# Side-chain edits to a minibinder against ribosome-binding factor A

The binder covers a surface of ribosome-binding factor A, from an Actinomycetota bacterium, made up of an N-terminal helix, neighboring strands and loops, and a C-terminal helix that runs into an acidic tail. All structures and outcomes here are computed, and none is measured.

Target sequence: MSKRTEKVAQAIQHALGDILIKDIKDPKLNLVSISKVEVTPDLKIADVYFTSLRTPADTVKQRLVKAEGALKSRLVKKVRLKYTPNLRFFEDKSTEYTLEISKILQDLDKEESDEK

Starting binder, a helical design of 94 residues: SLMEEFFQVLANRAYSIKNPKARNFMILFVQLLQAAAESDKVDRLAKKFTDSIFAKLFKLAGMSPDEAKEFKKMLKKILKDAKKIKKEEKEEKQ

Structure prediction before any mutation:
């Protein structure tokens, strides 16, 4: 990617991350984050890589695909693109620290809550 | 709520980090903290983040020792702030 497309990709990553946190109320998309975005040189397609700490990736992908229209509608308001890119969703399979963080969350889920 | 606003601000700042490895690590850390806060387990989570766990995670994320030292200080402050906000929220409800 060029520096221009890298800046656009980072802006899309940021905007989609915010939309997931603030605007999307689907509980299956809780603890889903956007770890990378790659855009085509013509800026018409954005490949969106996600990480999920709880919900299985197949379920997350189905929910993101179903929400694509709502995501695109909100994205255009945050990033000011000439064209709203079509979004494609992929699981980010890449890192050992993500697996370790997921293990910490799993262990935490088994523990009792803090005492009052 | 104060806690929700805290995590929205933290997540927004995390996505603004220019270094992709640090960015993605911070995003995941904020999510882990959010999950702990939602289940009233922030103290449990803080106890799990020993110096050896930080060192393991930063090595897996590819951080230099200098980056890791400064980043660890910031993460410990975030954990402390989350505990303070959770205490304030409990006091307001009571």
């Amino acid at each position: 990617m060029s520096k221009r497309t890298e800046k656009v990709a980072q802006a899309i990553q940021h905007a989609l991350g915010d939309i997931l946190i603030k605007d999307i109320k689907d509980p299956k998309l809780n603890l889903v984050s956007i770890s990378k975005v790659e855009v085509t040189p013509d800026l018409k397609i954005a490949d969106v890589y996600f990480t999920s700490l709880r919900t299985p990736a197949d379920t997350v992908k189905q929910r993101l695909v179903k929400a694509e229209g709502a995501l695109k509608s909100r994205l255009v308001k945050k990033v000011r693109l000439k064209y709203t890119p079509n979004l494609r969703f992929f699981e980010d399979k890449s890192t050992e620290y993500t697996l370790e963080i997921s293990k910490i969350l799993q262990d935490l889920d088994k523990e009792e809550s803090d005492e009052k | 709520s104060l806690m929700e606003e805290f995590f929205q601000v933290l997540a927004n700042r995390a996505y603004s980090i220019k270094n992709p490895k640090a960015r993605n690590f911070m995003i995941l850390f904020v999510q882990l903290l959010q999950a702990a806060a939602e289940s009233d387990k922030v103290d449990r989570l803080a106890k799990k983040f020993t110096d050896s766990i930080f060192a393991k995670l930063f090595k897996l994320a590819g951080m230099s020792p200098d980056e890791a030292k400064e980043f660890k200080k910031m993460l410990k402050k975030i954990l402390k702030d989350a505990k303070k906000i959770k205490k304030e929220e409990k006091e307001e409800k009571q």

Each candidate is made from and compared with the current lead, initially the starting binder. All edits are in the binder.

## 1. Q8D, A11G, A36V

Gln8 rests on target Lys22 and Ala11 on target Ile21, while Ala36 grazes target Leu108. The candidate is predicted to be strongly deleterious and is dropped. Asp8 hardly reaches Lys22 and Gly11 loses Ile21. Glycine may also destabilize the first helix.

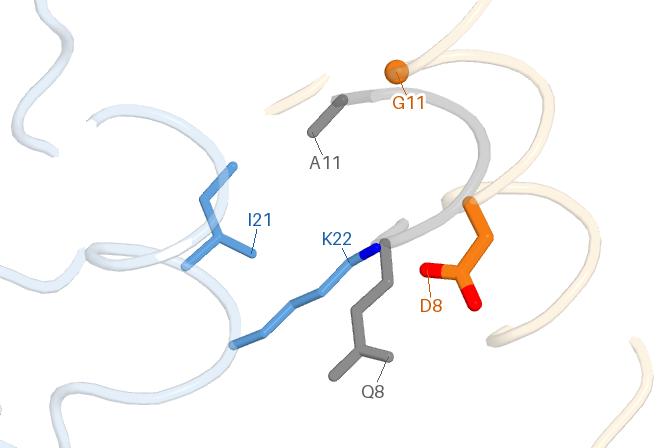
Q8D and A11G beside target Ile21 and Lys22, with old side chains gray, new ones orange and target residues blue. Each close-up shows one of several predicted models, with close polar atoms joined by dashes; the description keeps to bonds found in a majority of the models.

## 2. N12S, S16R, F25L

Asn12 hydrogen-bonds to target His14 and Asp18, Ser16 brushes target Gln10 and His14, and Phe25 lies against target Tyr97 and Ile101. The combination is computed to be favorable and becomes the current lead. Ser12 keeps the Asp18 bond, Leu25 keeps both partners, and Arg16 lies along His14, forming a salt bridge with Asp18. That charge pair plausibly helps, although no edit is isolated.

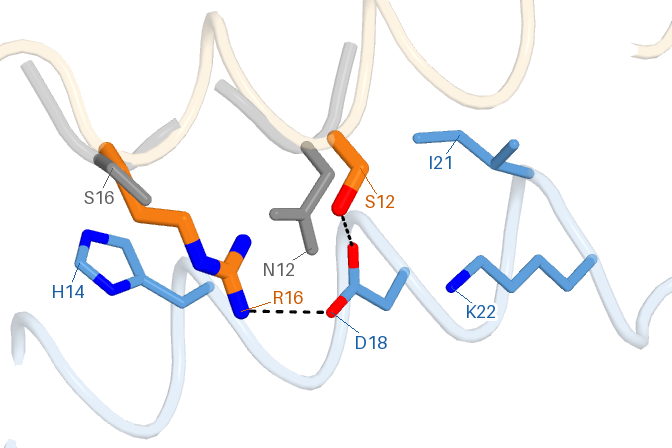
N12S and S16R near target His14 and Asp18.

## 3. L28D, K41L, K48R

Leu28, in helix 2, nestles among target Thr51, Leu53, Tyr97, Thr98 and Ile101. In helix 3, Lys41 hydrogen-bonds to the target backbone at Leu108 and Glu111, and Lys48 pairs with Glu111. These edits are computed to be strongly unfavorable. Asp28 trades most of the packing for a bond to Thr98, Leu41 loses the backbone bonds, and Arg48 adds a salt bridge to target Asp107. The combined losses may outweigh the gains.

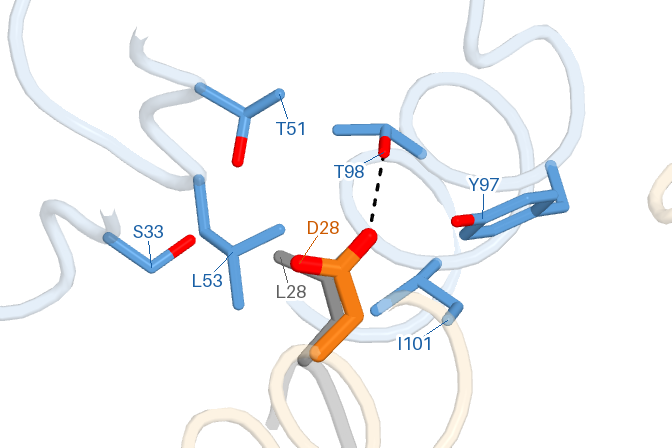
L28D among target Thr51, Leu53, Tyr97, Thr98 and Ile101.

## 4. Q31M, K41L, I53R

Gln31 hydrogen-bonds to the backbone of target Val32, Lys41 holds the start of the tail, and Ile53 skims target Ile104. The result is predicted to be deleterious. Met31 packs more widely and Arg53 pairs with target Glu100, but Met31 and Leu41 both forfeit bonds to the target backbone, a likely cost.

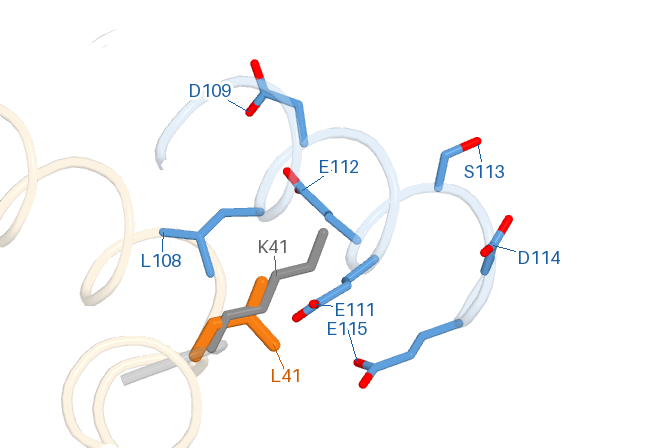
K41L beside target Leu108, Glu111 and Glu112.

## 5. L28V, K41L, K48R

Leu28 sits between the target's sheet and C-terminal helix, and both lysines touch target Leu108 and Glu111. This set is computed to be unfavorable. Val28 retains only target Leu53 and Ile101, and Leu41 again lacks the backbone bonds. Candidate 3 differs only at position 28 and fares worse, so valine is preferred to aspartate in this background.

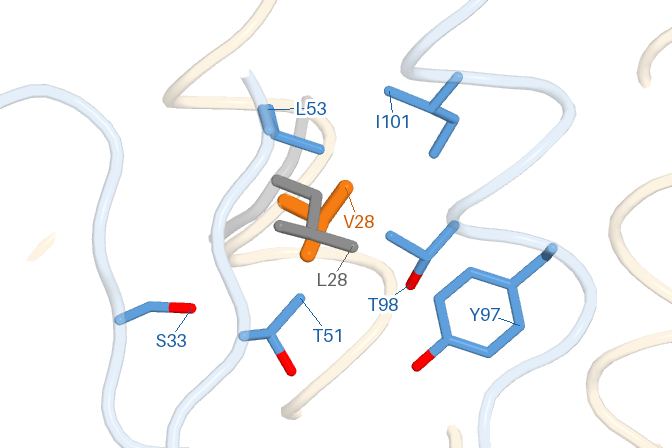
L28V near target Leu53, Thr98 and Ile101.

## 6. F49W, K56Q, L57F

Phe49 lightly touches target Ile101 and Ile104, Lys56 pairs with target Glu100, and Leu57 contacts target Tyr97, Glu100 and Ile101. Together the edits are predicted to be highly deleterious. Phe57 adds Ile104, but Trp49 has no stable partner and neutral Gln56 loses the salt bridge. Lost charge or added bulk could be responsible.

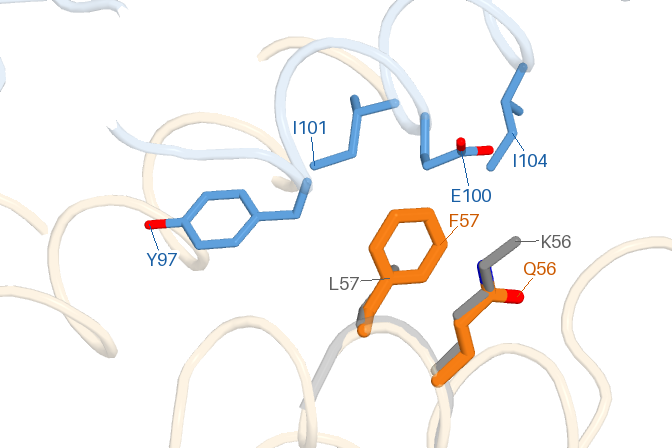
L57F and K56Q facing target Tyr97, Glu100, Ile101 and Ile104.

## 7. S12L, A36P, K90I

Ser12 bonds to target Asp18, Ala36 just reaches target Leu108, and Lys90 has no consistent contact. The candidate is computed to be very unfavorable. It cannot be placed reliably on the target, so its contacts are unknown. Proline, lacking a backbone NH, may disrupt helix 2.

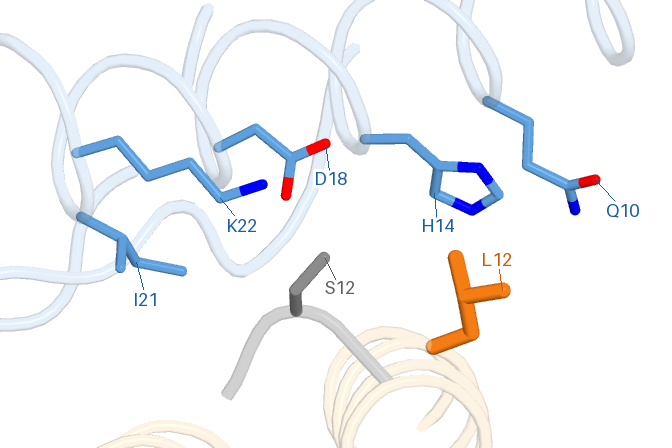
S12L, overlaid on the current lead's pose, near target His14 and Asp18.

## 8. Q31I, K41Q, L60Y

Gln31 and Lys41 both bond to target backbone, and Leu60 leans on target Glu96 and Tyr97. Replacing them is predicted to be deleterious. Tyr60 keeps the same partners, Ile31 loses the bond to target Val32, and Gln41 bonds to target Leu108 but not Glu111. Binder Arg16 also loses its salt bridge, so a thinner polar network may be the cause.

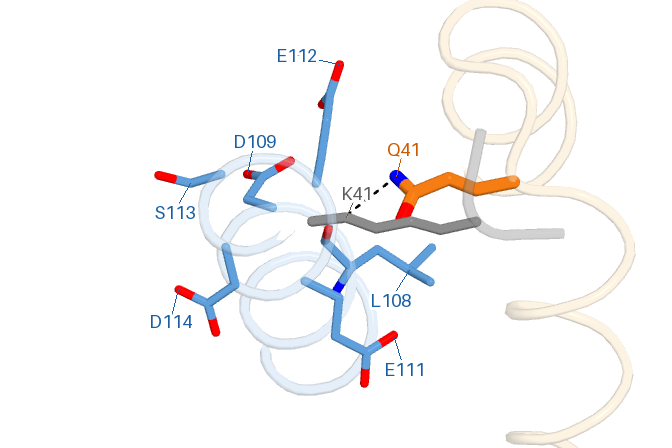
K41Q beside target Leu108, Asp109 and Glu111.

## 9. R16K, K21Q, A35Y

Arg16 pairs with target Asp18, the Lys21 backbone bonds to target Tyr97, and Ala35 grazes target Leu31, Arg54 and Leu105. The outcome is computed to be unfavorable. Gln21 bonds to Tyr97, while Tyr35 gains packing and a bond to target Asp109. The shorter Lys16 misses Asp18, which may outweigh those additions.

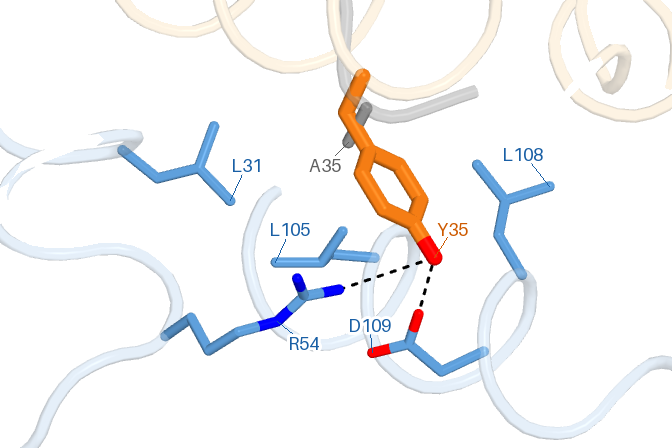
A35Y among target Arg54, Leu105, Leu108 and Asp109.

## 10. A11K, L28D, F71Q

Ala11 touches target Ile21, Leu28 fills the site around target Thr51, Thr98 and Ile101, and Phe71 has no regular target partner. The edits are predicted to be beneficial, and this candidate becomes the current lead. Lys11 retains Ile21, Gln71 stays off the interface, and Asp28 bonds to both threonines, whose hydroxyls suit a carboxylate. In candidate 3, Asp28 bonds only to Thr98 and Lys41 is absent. Context may therefore matter, and no single edit can take the credit.

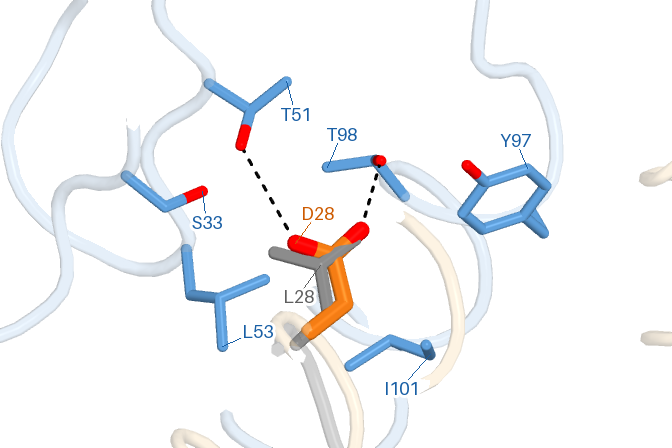
L28D with target Thr51, Thr98 and Ile101.

## 11. D40Y, L57W, K86M

Asp40, in a loop, bonds to the backbone of target Asp114 and Glu115, Leu57 covers target Tyr97, Glu100 and Ile101, and Lys86 pairs with Asp114. This trio is computed to be markedly unfavorable. Tyr40 keeps the Asp114 backbone bond, Trp57 touches only target Ile101 and Ile104, and Met86 loses the salt bridge. Shifted packing and lost charge probably both contribute.

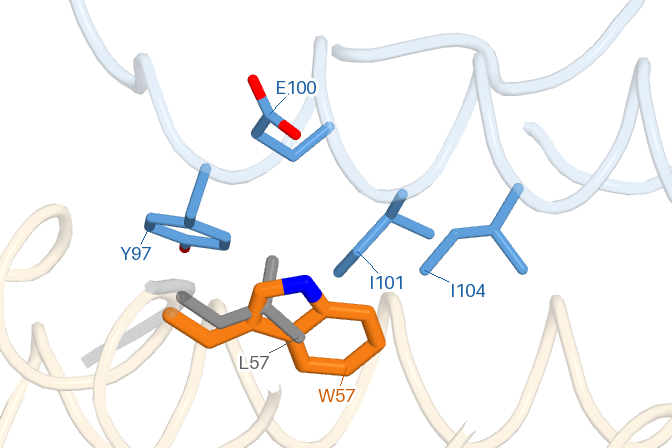
L57W against target Tyr97, Glu100, Ile101 and Ile104.

## 12. K21W, A35G, V42N

Lys21 brushes target Tyr97, Ala35 rests on target Leu31, and the Val42 backbone bonds to target Asp114. The effect is predicted to be severely deleterious. No dependable arrangement of the complex emerges, so contacts cannot explain it, although glycine may loosen helix 2.

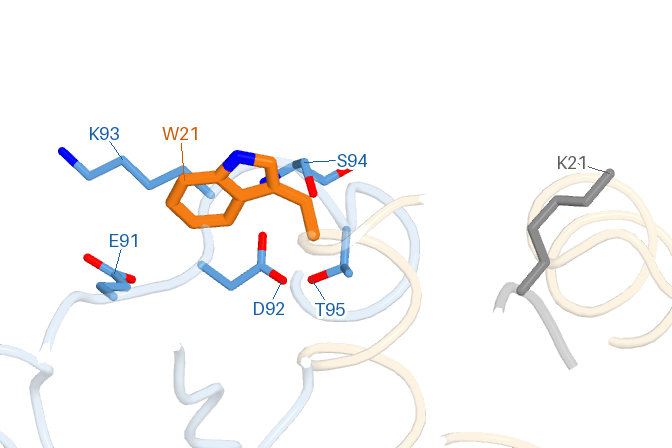
K21W, overlaid on the current lead's pose, near target Glu91 through Thr95.

## 13. A35P, D40N, K56R

Ala35 contacts target Leu31, Asp40 holds the tail's backbone, and Lys56 pairs with target Glu100. The candidate is computed to be strongly unfavorable. Arg56 preserves the salt bridge, but Pro35 and Asn40 disengage and binder Asp28 loses both threonine bonds. Distortion of helix 2 by proline is a plausible cause.

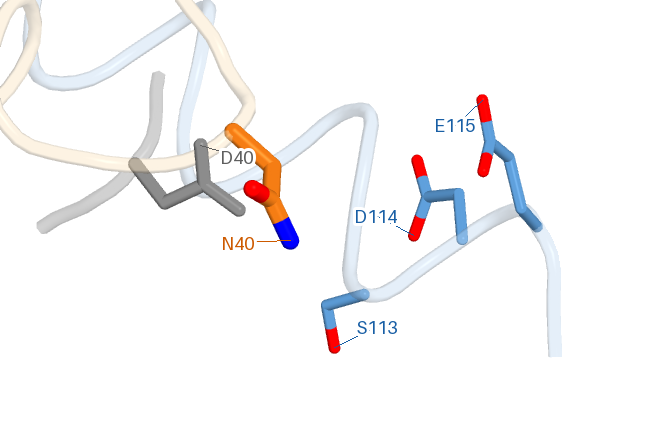
D40N beside target Ser113, Asp114 and Glu115.

## 14. Y15Q, L60F, A61M

Tyr15 lies across target Gln13, Gly17, Ile21 and Ile34 and bonds to the Ile34 backbone, while Leu60 and Ala61 touch target Tyr97. Editing all three is predicted to be highly deleterious. Phe60 and Met61 keep Tyr97, but Gln15 retains only Gly17, suggesting that the missing aromatic ring and hydroxyl are costly.

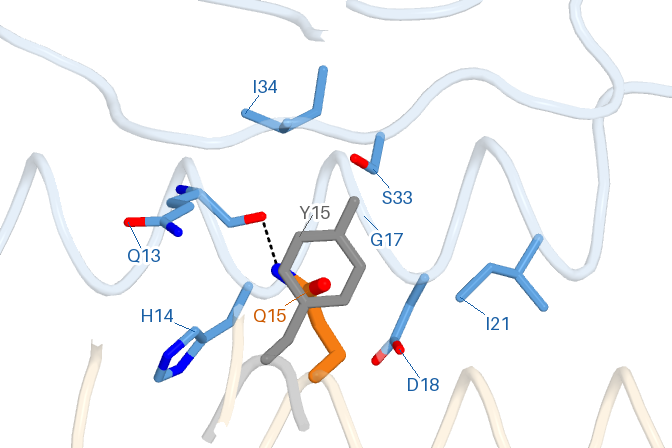
Y15Q among target Gln13, Gly17, Ile21 and Ile34.

## 15. R16T, K41I, R44H

Arg16 pairs with target Asp18, and Lys41 and Arg44 bond to backbone in and just before the target's tail. This combination is computed to be very unfavorable. Thr16 and His44 scarcely reach the target, and Ile41 offers only packing. Removing long, positive hydrogen-bond donors probably suits these acidic patches poorly.

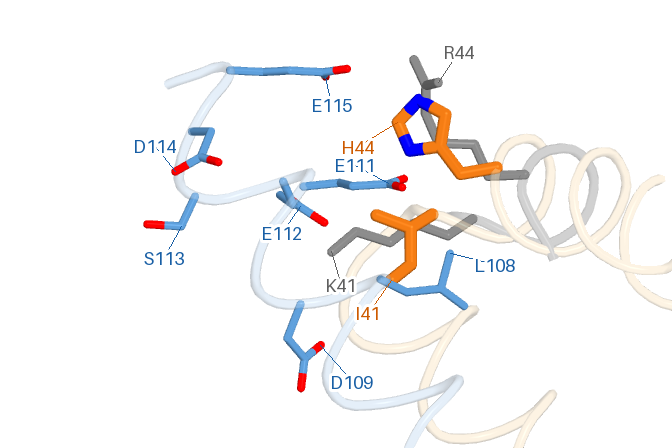
K41I and R44H along target Leu108, Glu111, Glu112 and Asp114.

## 16. L10M, Q31I, D40G

Leu10 has no lasting target contact, Gln31 now bonds to the backbone of target Leu31, and Asp40 bonds to target Asp114 and Glu115. The edits are predicted to be deleterious. Met10 remains uninvolved, Ile31 packs without a hydrogen bond, and Gly40 keeps only Asp114. Lost backbone bonds again offer a likely reason.

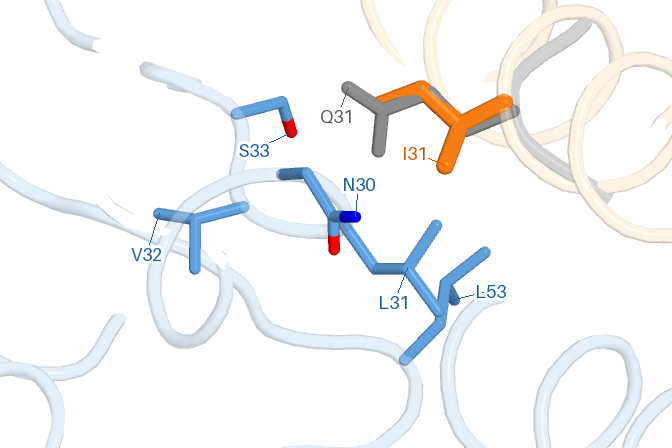
Q31I near target Leu31, Val32 and Leu53.

## The final design and what the target favors

Candidate 10 is the overall best, carrying A11K, N12S, S16R, F25L, L28D and F71Q. It is computed to be far more favorable than the start, with a confidently predicted interface.

Final sequence: SLMEEFFQVLKSRAYRIKNPKARNLMIDFVQLLQAAAESDKVDRLAKKFTDSIFAKLFKLAGMSPDEAKEQKKMLKKILKDAKKIKKEEKEEKQ

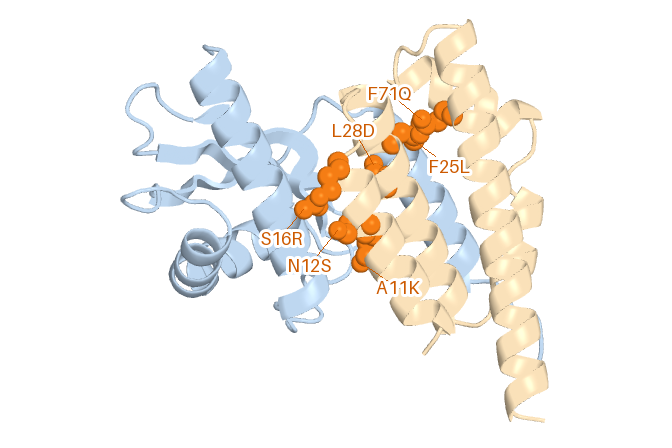
The final complex, with the target pale blue, the binder pale orange and side chains that differ from the start as orange spheres.

Because the edits come in groups, preferences at single positions are inferences. At the target's N-terminal helix, the predictions favor binder Tyr15 for packing and hydrogen bonding, with Ser12 and Arg16 engaging target Asp18. Near the strands, they favor polar Gln31 over hydrophobic replacements and accommodate Asp28 when it reaches both target threonines. The target's C-terminal helix is matched by the binder's aliphatic Leu25, Leu32, Leu57 and Leu60, plus a positive charge at position 56. The acidic tail calls for binder Lys41, Arg44, Lys48 and Lys86, supported by backbone bonds around Asp40.

The predictions argue against proline or glycine in the interface helices, bulky aromatics at binder position 57, and giving up salt bridges or bonds to the target backbone in return for extra packing.